Scientist: The target is a putative bacteriophage protein from the Terrabacteria group.

Target sequence: MADRPIPTIGRNVHFQTYGTPGGEFPSQTCAAIITHVYPDDEPDKGDMVDLKVIYRNGDSYKTFVNRADEPTPGCWNWPPRV

Starting binder: SEAELALNFAKVEALPTMLMVLYSIKENYLKSGDKKGAKEIAKLMSKVRRERSATQKRILEIRKAQ

Here is the predicted structure of the unmutated complex.
């Protein structure tokens, strides 16, 4: 039973998009790479990171992204084991 | 509403930039040894982080109601 692995720069994770405001594009799971970790920001929430989010046709950088235990729009999560 | 959703999307886009700026200022205080200044910035960052979390949650609530 895995608890909370420590995020480190270069780790591959999932990011869940918000989708578009008009609903033209739904929320999706994207591949992402951790580009920064915020270890001393809050004592009980050391899971905030920056990401390079990778889409089929491009990428973007997100900053100060929170982790969620479940796939949650706007948050990153550890990929499930297959 | 559509107007509320648009406002929250704008906020979710802007708040990470505010955090980056505040983080940079905090780091400069720490480098110069000004722990009081760094602590004041950290308090501001906590407020901004809470606002972002609330904004993210609000977006999800609006989308779920649609």
């Amino acid at each position: 039973m895995a608890d909370r692995p420590i995020p480190t720069i270069g780790r591959n994770v999932h990011f869940q998009t918000y989708g578009t405001p008009g609903g033209e594009f739904p929320s999706q799971t994207c591949a992402a790479i951790i580009t920064h970790v915020y270890p001393d920001d809050e004592p009980d929430k050391g899971d905030m990171v920056d990401l390079k989010v990778i889409y089929r046709n491009g990428d973007s950088y997100k900053t100060f992204v929170n982790r969620a235990d479940e796939p949650t729009p706007g948050c990153w999560n550890w990929p499930p084991r297959v | 509403s559509e107007a509320e959703l648009a406002l929250n999307f704008a906020k979710v886009e802007a708040l990470p930039t505010m955090l980056m700026v505040l983080y940079s200022i905090k780091e400069n205080y720490l480098k110069s040894g000004d722990k009081k200044g760094a602590k004041e910035i950290a308090k501001l960052m906590s407020k901004v982080r809470r606002e972002r979390s609330a904004t993210q949650k609000r977006i999800l609530e609006i989308r779920k109601a649609q």

Colleague: All the structures, and the effect of every change, come from computational prediction rather than measurement.

Scientist: The first trial makes L30K in the binder's first helix and K64R in its second. Neither old residue has a steady contact with the target. What happens?

Colleague: Predicted binding is stronger, and this becomes the working design. K30 only grazes target D40 and R64 finds no lasting partner. Elsewhere, binder K26 gains a salt bridge with target D41, while binder Q56 loses a hydrogen bond to target G74. Extra positive charge may suit that acidic loop, but neither change is tested alone.

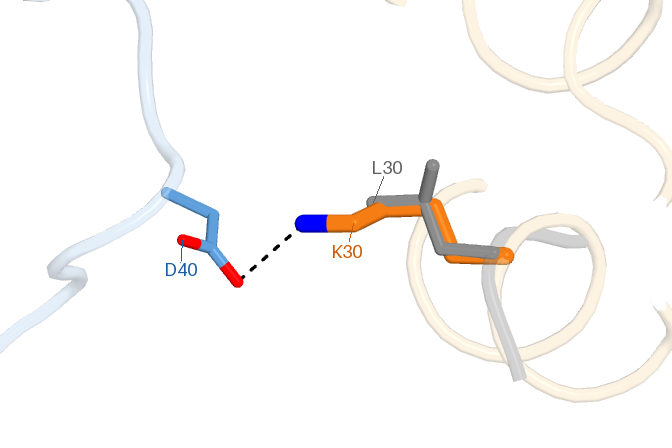
L30K beside target D40, with the old binder laid onto the new pose, the old side chain gray, the new one orange and the target blue. Here and below, any dashes link polar atoms that lie close in one sampled model; the description keeps to bonds found in a majority of the models.

Scientist: Binder R52, in the second helix, hydrogen-bonds to the backbone of target F64. What does R52K do?

Colleague: It scores about level with the working design, so arginine stays. Lysine keeps both the charge and that bond, which probably makes it an adequate substitute.

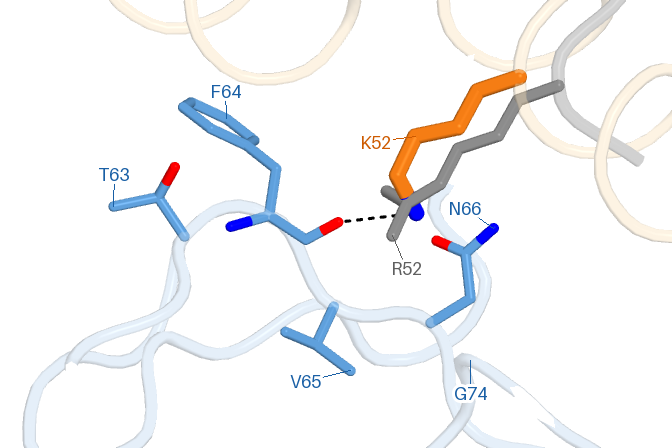
R52K with target T63, F64 and N66.

Scientist: Near the start of the first helix, L5 rests against target P21. How does L5V fare?

Colleague: It brings a predicted gain and is kept. Valine still meets that proline, and binder Q66 gains a hydrogen bond to the proline's backbone. The contacts at position 5 don't explain the improvement.

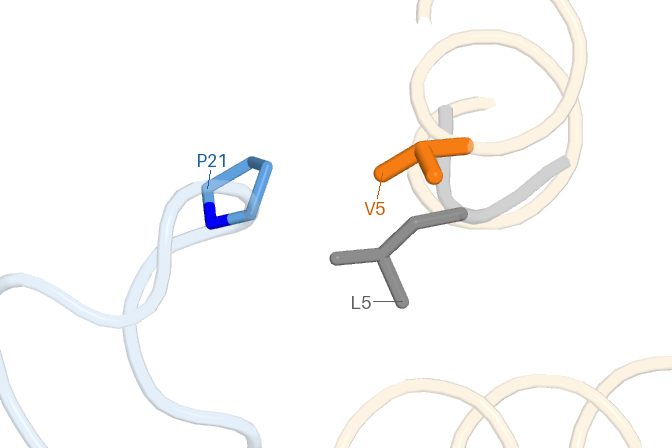
L5V next to target P21.

Scientist: What about R52N, Q56E and Q66Y together? The old residues hydrogen-bond to the target: R52 to the F64 backbone, Q56 to Y18 and N66, and Q66 to the P21 backbone.

Colleague: The variant is predicted to bind far worse. It can't be placed reliably on the target, so its contacts are unknown. Disturbing several hydrogen bonds while making the binder more negative near an acidic surface may be the cause.

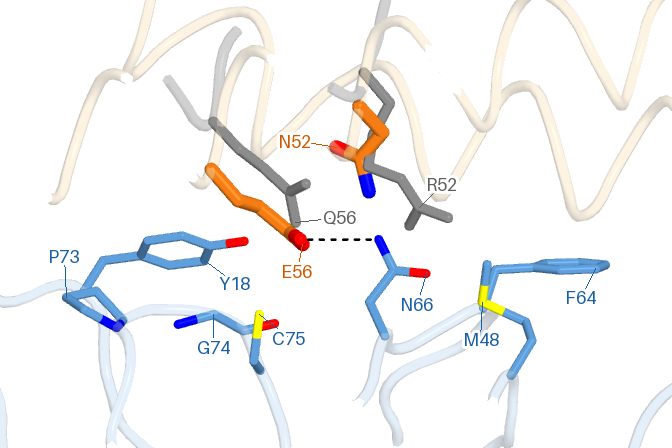
Q56E and R52N with target Y18, F64 and N66.

Scientist: Next come F9K, M20N and R63M. In the first helix, F9 lies against target T20 and P21, and M20 against target T63. In the second, R63 hydrogen-bonds to the backbone of target Y18, T20 and F25.

Colleague: That is a large predicted loss, with no trustworthy binding arrangement. Two hydrophobic side chains turn polar, and methionine can't donate arginine's hydrogen bonds. Any of these could contribute.

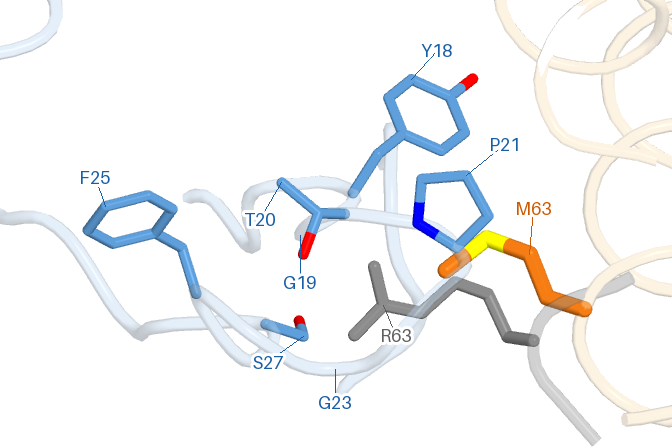
R63M with target Y18, T20 and F25.

Scientist: The binder ends in Q66, which hydrogen-bonds to the backbone of target P21. What comes of Q66S?

Colleague: Predicted binding is weaker, so glutamine stays. Serine makes no lasting contact, probably because it is too short to reach that backbone.

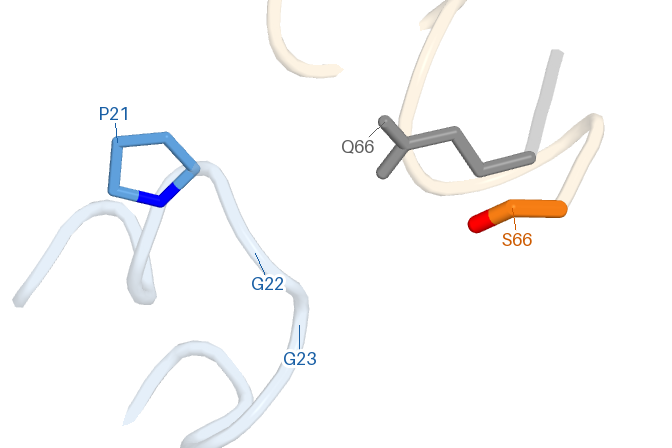
Q66S near target P21, G22 and G23.

Scientist: T17, in the first helix, just brushes target T63. And T17E?

Colleague: The prediction is essentially unchanged, and the change isn't adopted. Glutamate brushes the same residue, suggesting a peripheral position that contributes little.

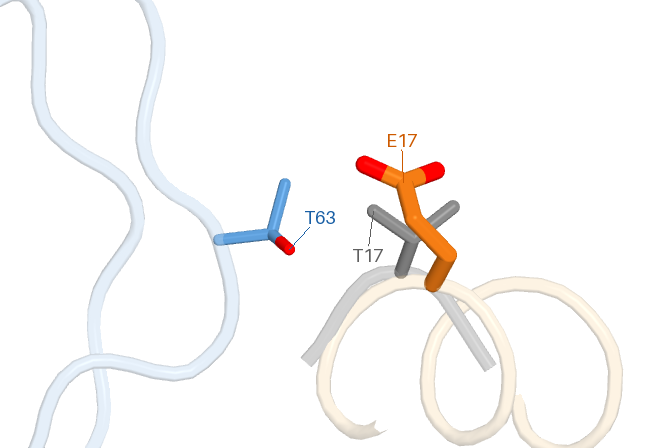
T17E beside target T63.

Scientist: Binder F9 sits against target T20 and P21, and L60, in the second helix, against target P73. What happens with F9A and L60A?

Colleague: The pair scores far below the working design and leaves the binder's placement uncertain. Alanine presumably removes too much hydrophobic surface facing the target's prolines, though the two changes can't be separated.

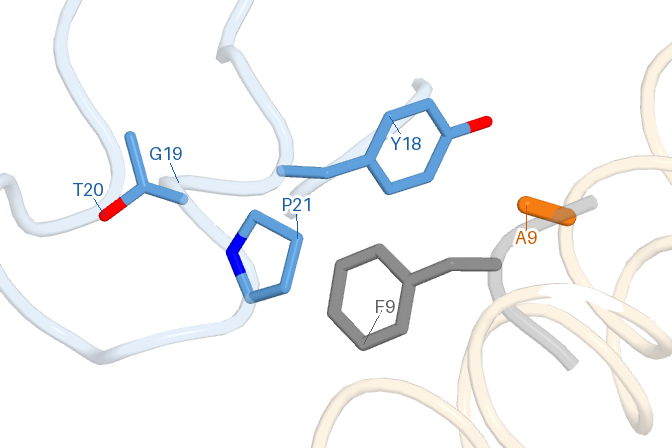
F9A with target Y18, T20 and P21.

Scientist: V12, in the first helix, leans on target Y18. How does V12A do?

Colleague: It is predicted to bind better and joins the working design. Alanine still touches the tyrosine. Binder R52 now packs against target M48 and binder R63 against target G19, although binder Q56 loses its hydrogen bond to the tyrosine. A smaller side chain may let the helices settle more comfortably.

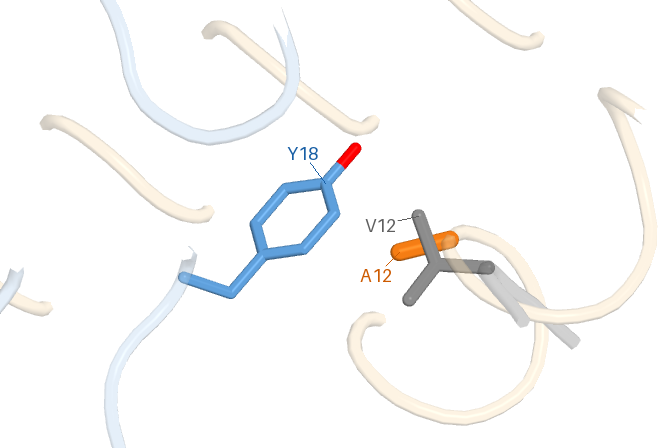
V12A against target Y18.

Scientist: Binder R63 now hydrogen-bonds to the backbone of target Y18, G19 and T20, besides lying against that glycine. What about R63M alone?

Colleague: Predicted binding is far weaker. Methionine lies along target G19, T20 and P21 but makes none of those bonds. Binder F9 also loses contact with target T20, and binder M20 with target F64. This loop seems to need hydrogen-bond donors for its backbone carbonyls, which packing can't replace.

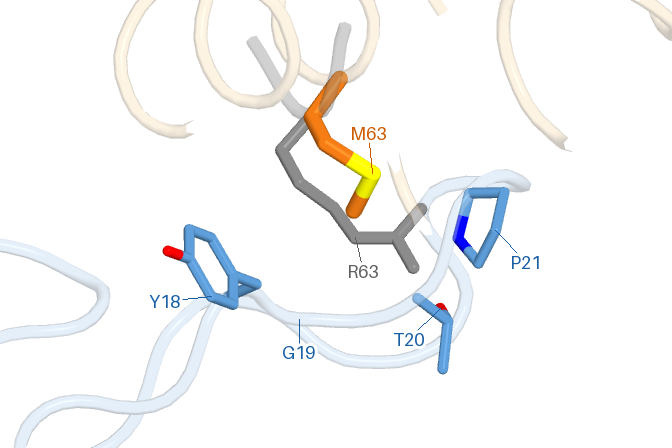
R63M with target Y18 through P21, the old binder laid onto the new pose.

Scientist: Suppose R63Q replaces that same loop-binding arginine, along with R49K. R49, also in the second helix, rests on target E42.

Colleague: The result is a predicted loss, and neither is kept. K49 only skims target D40 and F64. Q63 holds the backbone bonds to target Y18 and T20 but loses G19. Glutamine may be a partial substitute, though the lysine could also carry a cost.

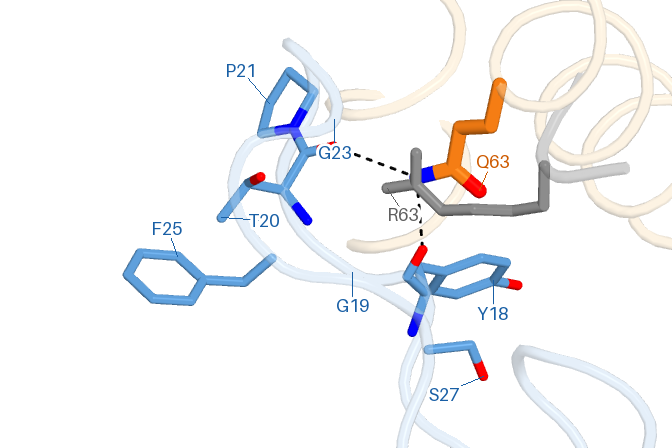
R63Q with target Y18, G19 and T20.

Scientist: How about R52M, Q56F and R63Q? Binder R52 touches target M48 and N66 and bonds to the F64 backbone. Binder Q56 touches target Y18 and C75 and bonds to N66, while binder R63 holds the same loop.

Colleague: Together they score far below the working design. F56 packs against target Y18, G74 and C75, but M52 and Q63 make only glancing contacts. All three positions lose their hydrogen bonds, which likely outweighs new interactions elsewhere, such as a salt bridge from binder R64 to target E70.

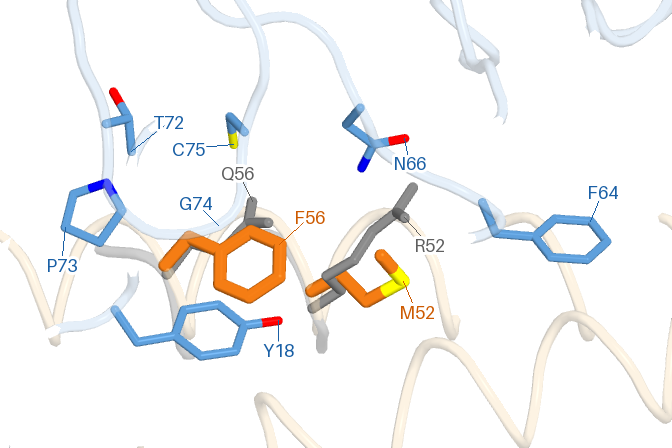
Q56F and R52M with target Y18, F64, N66 and C75.

Scientist: Another trial pairs V5L with R63Q. Binder V5 touches target P21, and binder R63 has its bonds to target Y18, G19 and T20.

Colleague: This one is predicted to bind worse. Leucine keeps the proline contact, while Q63 bonds only to the backbone of target Y18. Both changes may contribute, since one loosens the hold on the loop and the other undoes an earlier gain.

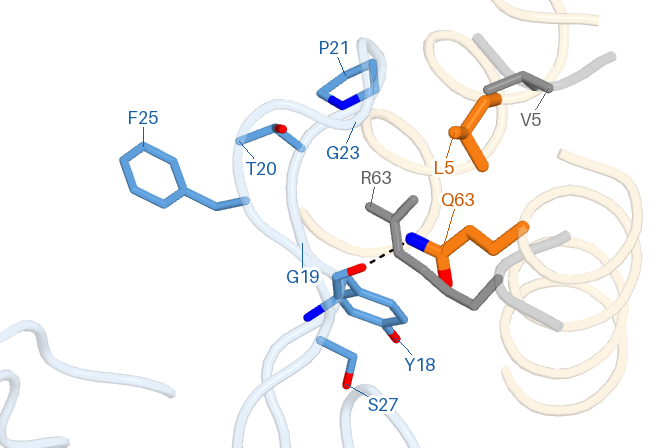
R63Q and V5L with target Y18 through P21.

Scientist: Binder Q56 sits against target Y18 and C75 and hydrogen-bonds to target N66. What does Q56K give?

Colleague: Predicted binding is about the same, so glutamine remains. Lysine preserves the tyrosine contact and the asparagine bond, and adds a bond to the backbone of target G74. A long, flexible hydrogen-bond donor may be enough here.

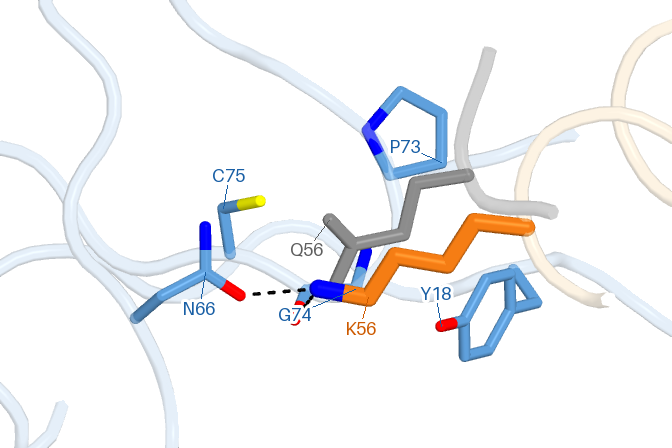
Q56K with target Y18, N66, G74 and C75.

Scientist: What about V5L, P16L and R52K? Binder V5 touches target P21, and P16, in the first helix, only grazes target T63 and F64. Binder R52 lies against target M48 and N66 and bonds to the F64 backbone.

Colleague: There is a large predicted gain, and all three are kept. L16 packs against target F64, K52 retains the backbone bond, and L5 stays on target P21. Binder E2 now touches target P21 and G22, though it also nears the like-charged target E24.

P16L is the likeliest cause, because leucine suits a helix better than proline and offers the aromatic ring more hydrophobic surface. In earlier designs, R52K was neutral and valine was favored at position 5. Still, no trial isolates P16L.

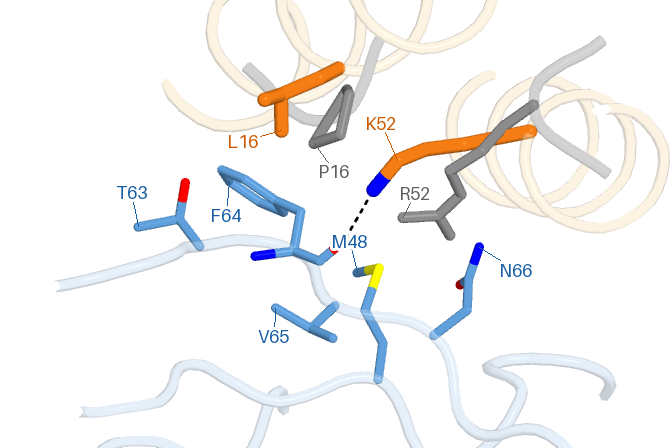
R52K and P16L with target M48, T63, F64 and N66.

Scientist: Binder K52 bonds to the backbone of target F64. Binder Q56 bonds to target Y18, N66 and the G74 backbone, and touches target C75. How do K52P and Q56L fare?

Colleague: Predicted binding is far weaker, no dependable complex emerges, and both are dropped. Proline probably distorts the second helix, and neither new side chain can make the old hydrogen bonds.

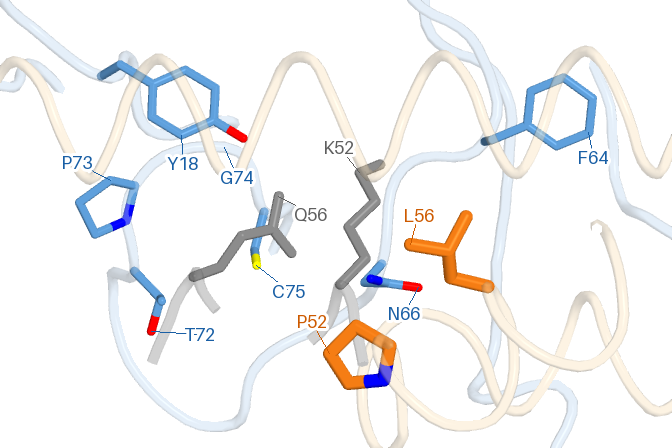
Q56L and K52P with target Y18, F64, N66 and G74, the variant laid onto the earlier design's pose.

Scientist: Which design comes out best overall?

Colleague: The one from the fifteenth trial, which scores far above the start. It carries V12A, P16L, L30K, R52K and K64R, with position 5 back at leucine.

Final binder: SEAELALNFAKAEALLTMLMVLYSIKENYKKSGDKKGAKEIAKLMSKVRREKSATQKRILEIRRAQ

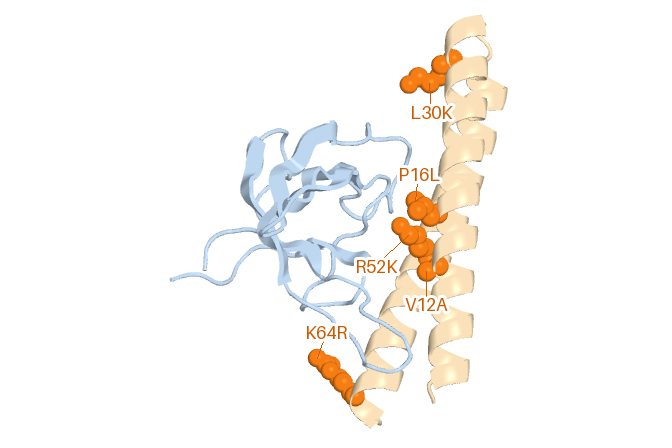
The whole final complex, with the target pale blue, the binder pale orange and side chains that differ from the start as orange spheres.

Scientist: So what does this target want from a binder?

Colleague: The predictions favor a hydrophobic face on the first helix. Binder L5 and F9 cover target P21, with F9 also reaching target Y18 and T20, while binder L16, L19, M20 and Y23 gather around target F64. Position 12 does better with alanine than valine.

On the second helix, they favor long hydrogen-bond donors. The clearest case is arginine at 63, facing the backbone of target Y18 and T20. Arginine or lysine serves at 52, and glutamine or lysine at 56. Positive side chains also appear to suit the acidic loops, with binder K26 meeting target D41, binder R49 and R50 meeting target D44, and binder R64 meeting target E70.

The predictions argue strongly against methionine at 63. On the less direct evidence of combined changes, they also disfavor glutamine there, giving up binder F9 or L60, proline within the helices, and nonpolar side chains at 52 and 56.